# Shaping a minibinder against Nardonella shikimate kinase

The target is shikimate kinase from Nardonella, an enzyme that phosphorylates shikimate on the route to aromatic amino acids. The site is a mostly helical patch where aromatic side chains sit among positively charged ones.

Target sequence: MILKNSKNNIFIIGPTGVGKSTIGYNLSNKLNKKFFDSDKELEKYFNMNINNIFKKNGEKKFRFFEKKIINNILKEKNIILSTGGGSIENKYIRNLLSNNGIVIYLMANIKTQLTRLNNFNDRPLLINKNKYEKENILKKLDNIRNELYNSISDIIIDTNKKNIDEIIDNILNILNINNFIIKNHENNKC

Starting binder, 65 residues: NEEIKEILDFLISESGIDPKARGKYFKEALEKVEKQGPKNFDEAFDKSEKAVREAKLEYLKSLKQ

The two are predicted to dock like this:
């Protein structure tokens, strides 16, 4: 816990379609932190979209590069980082996140995930799938991943039936109540 | 050379080989892959996967004492 807070980092995890990057970006502005999206950093590194990176390399090579990108991002302090929904399947990444900052799990049921995916998300597993196929894929992913999200989360936010502003306000309130906000890290006290 | 080390470190960490034993198998796998002289990342990764699979089999045999 002590080393965990010393870097003043926040990590946003959860399934595709929960709004990790939108919430992370807005939260970063309110908390005066630099925002990173690991999938966007991968796209910059390869100069191609995330779906093509995954198809070209396959899952194992993709996870190798994902690990490298996250390690590089974590050279910085005072950040908010959102990661792809599958990143927590890698034990190294789980340990890296849980040891280097506050982990916020944005939870969403399948209906919410589907509703927030307006077009076929560029997530590799959902390309060229109809609604029923997407629902089945998302259910299978939840069965694998939900325990992993829970296992490293410090804060769990139910995002169902909530808009972005409500989710951000909820997060800020929880951070303030639990003294996770930067003022406990700085010399200037209230 | 540094790329091969990074690949092997990643693959061995996911292999299930006990952390105490990884140094031995990392060293053996590194030597094997370097002798093969891979020309690009894909070759280095594929040869490293094979080397780690062989190391895992050797490790499992060592547990059967």
């Amino acid at each position: 816990m002590i080393l965990k807070n010393s870097k003043n980092n926040i990590f946003i995890i959860g399934p595709t379609g929960v709004g990790k990057s939108t919430i992370g970006y807005n939260l970063s502005n309110k908390l005066n932190k630099k925002f990173f999206d690991s999938d966007k950093e991968l796209e910059k590194y390869f100069n191609m979209n995330i779906n093509n990176i995954f198809k070209k390399n396959g899952e194992k090579k993709f996870r190798f590069f994902e690990k490298k990108i996250i390690n590089n991002i974590l050279k910085e302090k005072n950040i908010i980082l959102s990661t792809g929904g599958g990143s927590i399947e890698n034990k190294y990444i789980r340990n890296l996140l849980s040891n280097n900052g506050i982990v916020i799990y944005l939870m969403a049921n399948i209906k919410t995930q589907l509703t927030r995916l307006n077009n076929f998300n560029d997530r590799p597993l959902l390309i060229n799938k109809n609604k029923y196929e997407k629902e089945n894929i998302l259910k299978k992913l939840d069965n694998i991943r939900n325990e992993l999200y829970n296992s490293i989360s410090d804060i769990i936010i139910d995002t169902n039936k909530k808009n972005i502003d409500e989710i951000i306000d909820n997060i800020l309130n929880i951070l303030n109540i639990n003294n996770f906000i930067i003022k406990n890290h700085e010399n200037n006290k209230c | 050379n540094e790329e091969i080390k990074e690949i092997l470190d990643f693959l061995i960490s996911e292999s299930g080989i006990d952390p105490k034993a990884r140094g031995k198998y990392f060293k053996e796998a590194l030597e094997k892959v370097e002798k093969q002289g891979p020309k690009n990342f894909d070759e280095a990764f594929d040869k490293s996967e094979k080397a780690v699979r062989e190391a895992k089999l050797e490790y499992l045999k060592s547990l059967k004492q």

The binder's first and third helices face a stretch of the target from Lys60 to Lys68, with the target's Asn90, Lys91 and Tyr92 nearby. Each step alters the running best and is compared with it. All structures and outcomes here are computed predictions, not laboratory measurements.

## Glu14 to Thr

The binder's Glu14, on the first helix, hydrogen bonds to the target's Asn90. What happens with Thr in its place?

The design ranks worse. Thr14 keeps no steady contact with the target, probably because its short, uncharged side chain cannot reproduce the carboxylate's hydrogen bond.

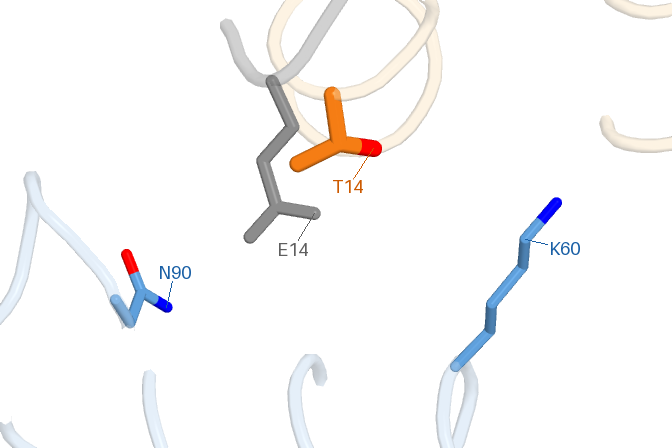
Glu14 to Thr near the target's Lys60 and Asn90, with the old side chain in gray, the new one in orange and target residues in blue. In every panel, a dashed line is a polar contact in that particular model; the text follows the consensus of the predictions, so the two can differ.

## Glu6 to Leu and Phe10 to Leu

On the binder's first helix, Glu6 lies against the target's Phe64 and forms a salt bridge with Lys68, while Phe10 rests on Arg63, Phe64 and Lys67. How does Leu fare at both positions?

Predicted binding is far weaker, and the binder cannot be placed reliably. Losing either the charge or the ring could be responsible.

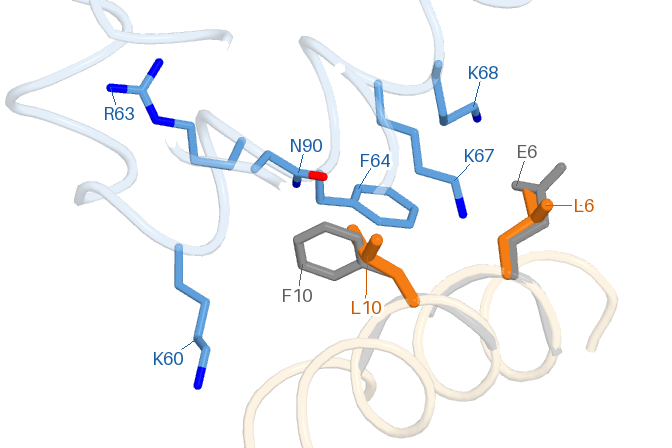
Glu6 to Leu and Phe10 to Leu, laid onto the earlier pose, near the target's Arg63, Phe64, Lys67 and Lys68.

## Phe10 to Asp and Asp46 to Ser

The binder's Phe10 covers the target's Arg63, Phe64 and Lys67, and Asp46 on its third helix pairs with the target's Lys61. What comes of Asp at 10 and Ser at 46?

This variant scores below the running best. Asp10 still touches Phe64, and both it and the binder's Glu14 form salt bridges with Lys67, but Ser46 has no steady partner. The new charge pairs apparently do not repay the combined losses.

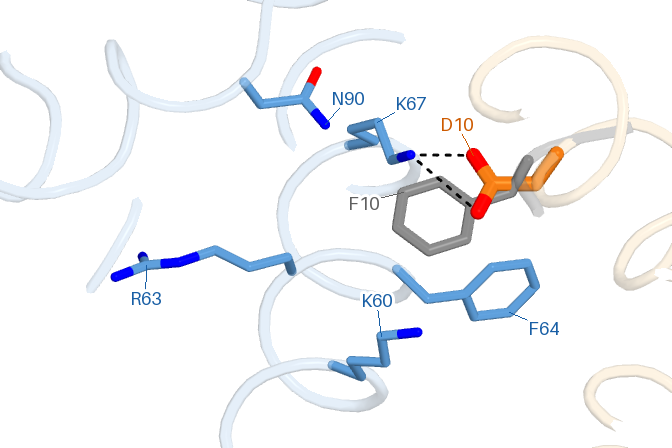
Phe10 to Asp, with the target's Arg63, Phe64 and Lys67.

## Asp42 to Tyr and Phe45 to Tyr

On the binder's third helix, Asp42 forms a salt bridge with the target's Lys61, and Phe45 sits against Lys60, Lys61 and Phe64. What if both become Tyr?

The pair is predicted to destabilize the complex severely, and no dependable pose emerges. Removing a charge partner or adding a hydroxyl to a packed ring could each do harm, and this step cannot separate them.

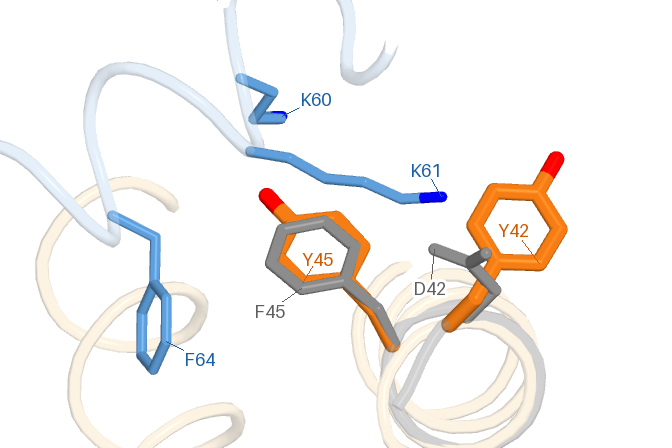
Asp42 to Tyr and Phe45 to Tyr, laid onto the earlier pose, beside the target's Lys60, Lys61 and Phe64.

## Glu49 to Arg

The binder's Glu49, further along the third helix, only grazes the target's Lys60. What does reversing its charge with Arg do?

It gives a poorer predicted binder, docked in a different pose. Arg49 now forms a salt bridge with the target's Asp154 and hydrogen bonds to the backbone of Ser98 and Gly101, while sitting near the like-charged Lys7. A positive charge may be unwelcome beside the original site's lysines.

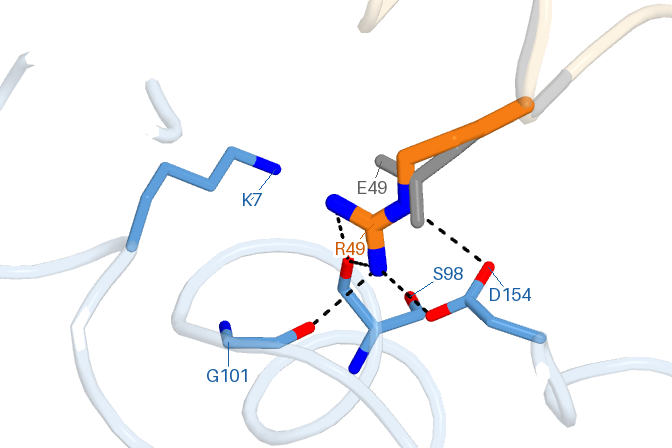
Glu49 to Arg, with the old binder laid onto the new pose, among the target's Lys7, Ser98, Gly101 and Asp154.

## Phe10 to Tyr and Lys39 to Glu

The binder's Phe10 contacts the target's Arg63, Phe64 and Lys67, while its loop residue Lys39 has no steady target contact. How do Tyr at 10 and Glu at 39 compare?

They rank worse, so the starting design remains the running best. Tyr10 keeps the same partners and Glu39 finds none, leaving the drop unexplained by contacts.

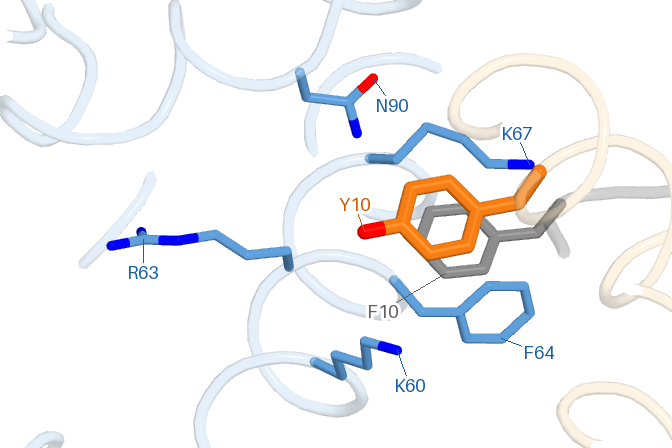
Phe10 to Tyr, near the target's Arg63, Phe64 and Lys67.

## Ser13 to Thr

Ser13, on the binder's first helix, makes no lasting contact with the target. What difference does the extra methyl group of Thr make?

Predicted binding is stronger, and Thr13 is carried forward. It settles against the target's Tyr92. The binder's Phe10 now also reaches Asn90 and Tyr92, and its Glu14 gains a hydrogen bond to the backbone of Lys91. The methyl probably gives the tyrosine ring a small nonpolar surface to lean on, helping seat this part of the helix.

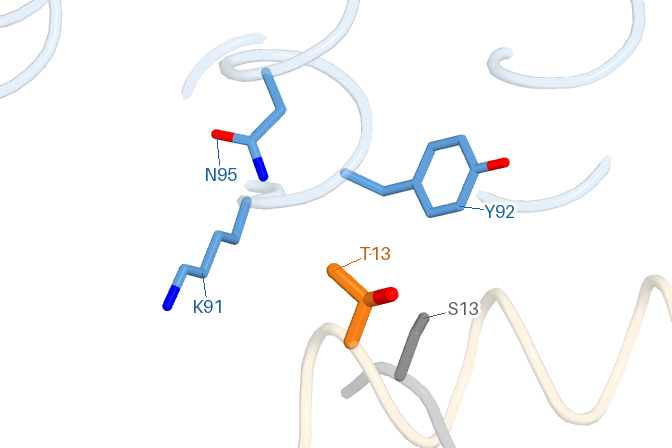
Ser13 to Thr, beside the target's Lys91, Tyr92 and Asn95.

## Glu14 to Ala

The binder's Glu14 now lies against the target's Asn90 and Lys91, hydrogen bonding to Asn90 and to the backbone of Lys91 and Tyr92. What follows from trimming it to Ala?

The variant falls far below the running best. Ala14 merely brushes Asn90. A methyl side chain cannot accept hydrogen bonds, so a polar anchor has likely been lost.

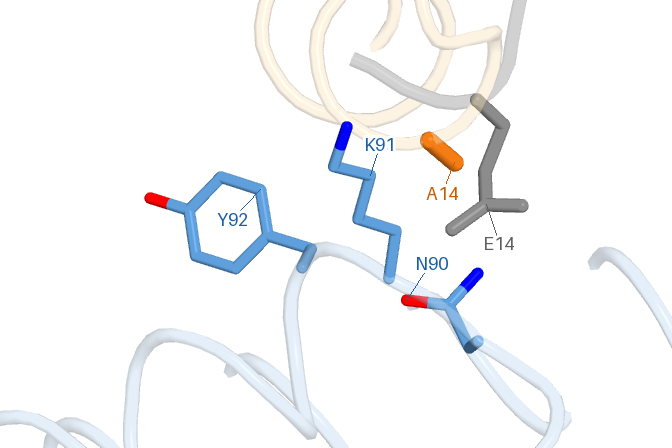
Glu14 to Ala, with the target's Asn90, Lys91 and Tyr92.

## Phe10 to Trp

The binder's Phe10 now spans the target's Arg63, Phe64, Lys67, Asn90 and Tyr92. How does the larger ring system of Trp do here?

It makes a much poorer predicted binder, with no trustworthy pose. The indole may be too bulky for the space, though there are no reliable contacts to confirm this.

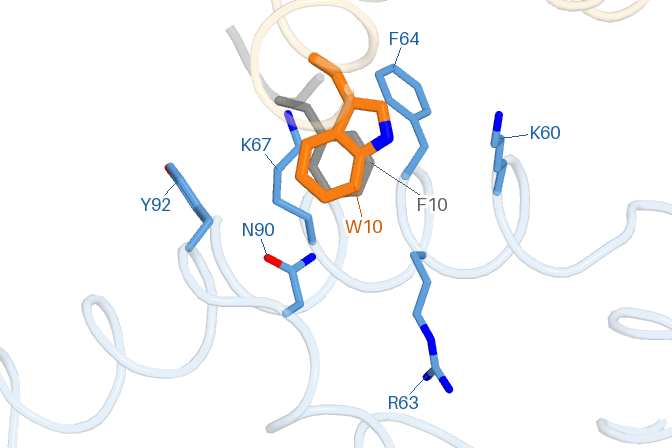
Phe10 to Trp, among the target's Arg63, Phe64, Lys67, Asn90 and Tyr92.

## Glu6 to Asp

In the running best, the binder's Glu6 touches the target's Phe64 and forms salt bridges with Lys67 and Lys68. What happens on shortening it to Asp?

The substitution is predicted to stabilize the complex and joins Thr13 in the running best. Asp6 keeps Phe64 and Lys67 but lets go of Lys68, so added contacts do not explain the gain. A shorter, less flexible side chain may hold its charge beside Lys67 at lower cost.

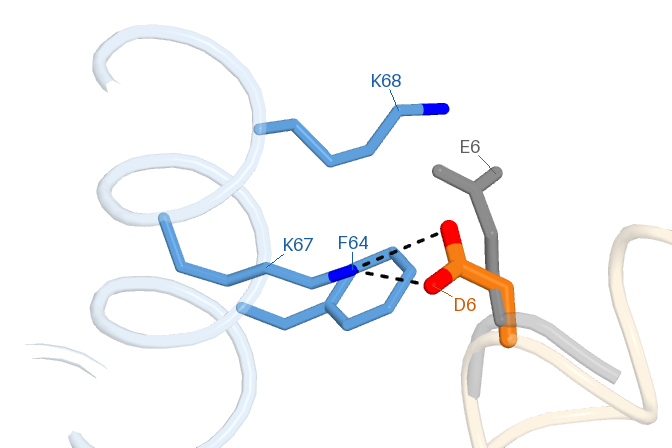
Glu6 to Asp, next to the target's Phe64, Lys67 and Lys68.

## Phe41 to Trp

Phe41, on the binder's third helix, nestles against the target's Lys61, Phe64 and Phe65. What does Trp do in this spot?

The design ranks far worse. Trp41 keeps those partners and adds Lys60, but the pose shifts. The binder's Asp6 trades Phe64 and Lys67 for Lys68, its Phe10 picks up Lys68 and Asn71, and its Asp9 loses a hydrogen bond to Tyr92. The bigger ring seems to lever the first helix out of position.

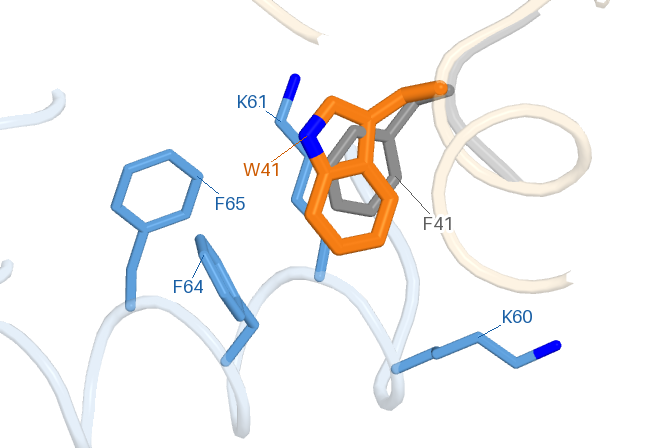
Phe41 to Trp, with the old binder laid onto the new pose, against the target's Lys60, Lys61, Phe64 and Phe65.

## Asn1 to Ser and Glu14 to Asp

Asn1, at the binder's tip, has no steady target contact, and Glu14 at this stage hydrogen bonds only to the backbone of the target's Lys91. What do Ser at 1 and Asp at 14 bring?

Together they score above the running best, and both are kept. Asp14 retains the backbone bond, hydrogen bonds to Asn90 and fits against Asn90 and Lys91. Elsewhere, the binder's Arg22 no longer sits near the like-charged Lys91, though its Asp9 loses the bond to Tyr92. Ser1 stays clear of the target, making Asp14 the likelier contributor, but neither is tested alone.

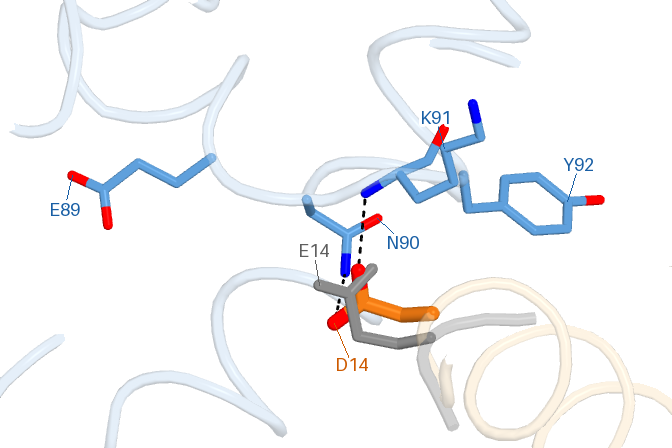
Glu14 to Asp, beside the target's Glu89, Asn90, Lys91 and Tyr92.

## Phe10 to Trp, alongside Asp6 and Asp14

The binder's Phe10 still touches the target's Arg63, Phe64, Lys67, Asn90 and Tyr92. How does Trp fare now that Asp flanks it at 6 and 14?

Predicted binding is again much weaker. Trp10 keeps its partners except Asn90, while the binder's Asp14 loses its packing against Asn90 and Lys91 and its backbone hydrogen bond. The indole plausibly pushes its neighbor away from the target.

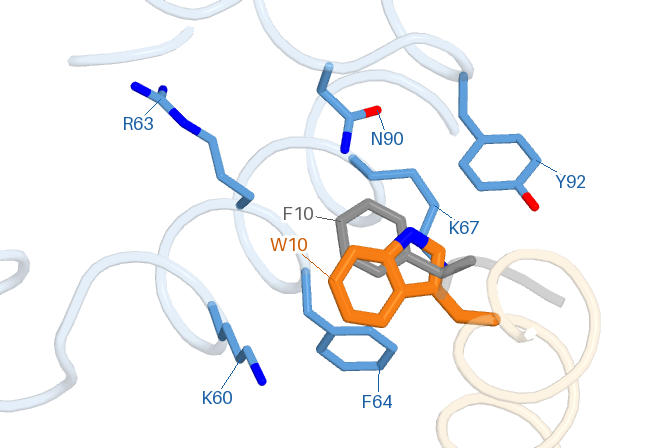
Phe10 to Trp, with the target's Arg63, Phe64, Lys67, Asn90 and Tyr92.

## Asp6 to Glu and Asp14 to Tyr

The binder's Asp6 meets the target's Phe64 and Lys67, and Asp14 hydrogen bonds to Asn90 and the Lys91 backbone. What results from Glu at 6 and Tyr at 14?

The combination ranks far worse. Glu6 stays on Phe64 but pairs with Lys68 instead, Tyr14 has no steady contact, and the binder's Phe10 loses Asn90 and Tyr92. Both substitutions may contribute, since Glu6 undoes an earlier gain and Tyr14 removes a carboxylate.

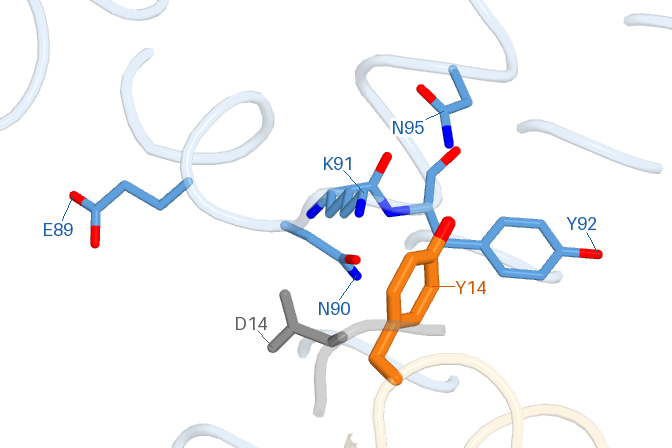
Asp14 to Tyr, near the target's Asn90, Lys91 and Tyr92.

## Phe10 to His

The binder's Phe10 links the target's Arg63, Phe64 and Lys67 with Asn90 and Tyr92. What about the smaller, more polar ring of His?

His is predicted to destabilize the complex greatly. It reaches only Phe64 and Lys67. The binder's Asp6 switches from Lys67 to Lys68, and its Asp14 loses packing on Asn90 and the Lys91 backbone bond. Phe's size and nonpolar face appear to help hold its neighbors in place.

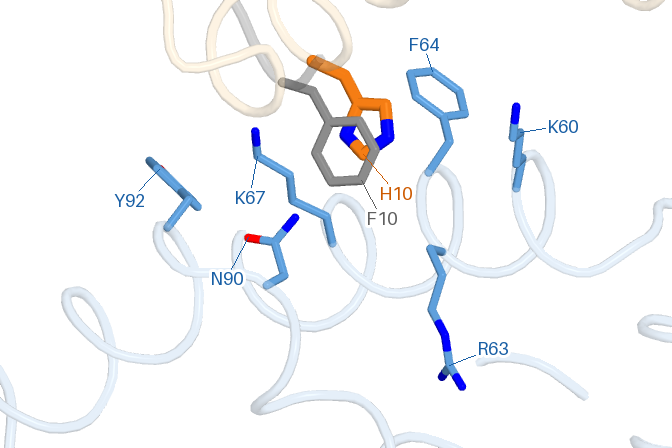
Phe10 to His, among the target's Arg63, Phe64, Lys67, Asn90 and Tyr92.

## Asp6 to Gln

The binder's Asp6 rests on the target's Phe64 and forms a salt bridge with Lys67. How does the longer, neutral Gln compare?

It scores below the running best. Gln6 still touches Phe64, but the salt bridge is gone, and a new contact between the binder's Glu49 and the target's Lys60 does not make up the difference. Both charge and length probably matter, since Glu also trails Asp here.

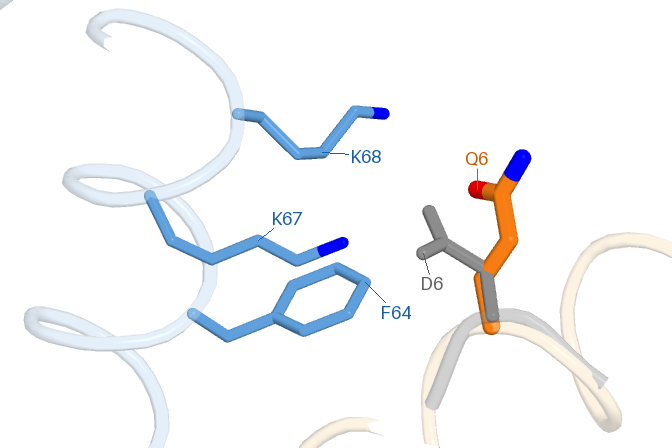
Asp6 to Gln, beside the target's Phe64, Lys67 and Lys68.

## Asp14 to Phe

The binder's Asp14 sits against the target's Asn90 and Lys91, hydrogen bonding to both. What happens when Phe takes over?

The result is a far poorer predicted binder whose placement is uncertain. Like Thr, Ala and Tyr, Phe lacks the carboxylate that this polar spot seems to favor.

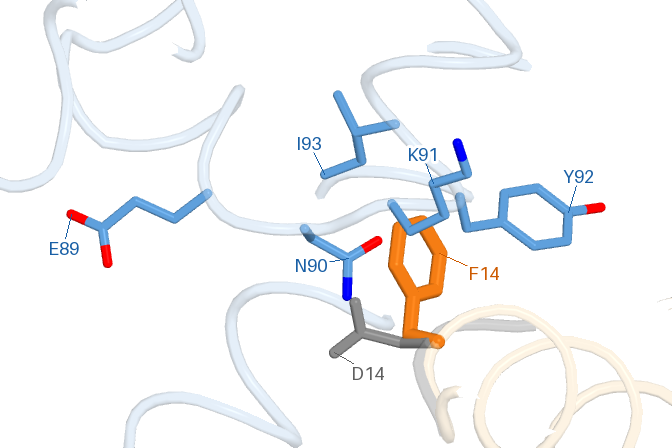
Asp14 to Phe, laid onto the earlier pose, near the target's Asn90, Lys91 and Tyr92.

## What this target wants from a binder

The best design combines Asn1 to Ser, Glu6 to Asp, Ser13 to Thr and Glu14 to Asp. It ranks far better than the start, with a confidently predicted interface.

Final sequence: SEEIKDILDFLITDSGIDPKARGKYFKEALEKVEKQGPKNFDEAFDKSEKAVREAKLEYLKSLKQ

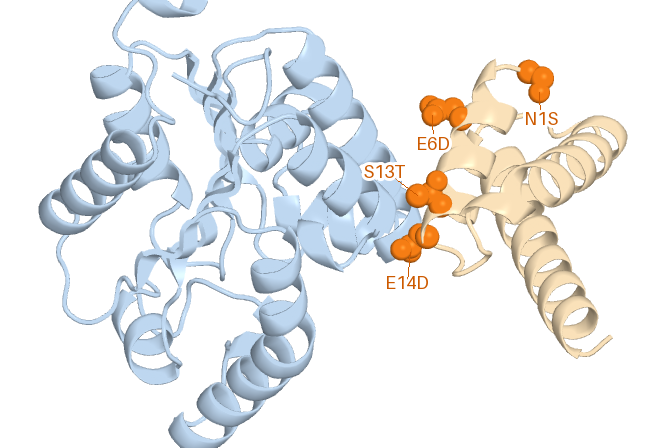
The final complex, with the target in pale blue, the binder in pale orange and side chains that differ from the start as orange spheres.

The predictions favor a nonpolar core around the target's Phe64, built from the binder's Ile7, Phe10, Phe41 and Phe45. Phe10 also reaches the target's Asn90 and Tyr92, and no variant replacing it comes out ahead. Ile7 is never varied, and Phe45 only in a pair.

Around that core, they favor compact side chains on the binder: Asp6 to pair with the target's Lys67, Thr13 to lean on Lys91 and Tyr92, and an acid at 14, Asp in the best design, to hydrogen bond with Asn90 and the Lys91 backbone. The binder's Asp42 and Asp46 both pair with Lys61, although their individual worth is untested.

The predictions argue against Trp at binder positions 10 or 41, His at 10, uncharged residues at 6 or 14, and Arg at 49. On this surface, an added contact appears to be worth little if it displaces those around it.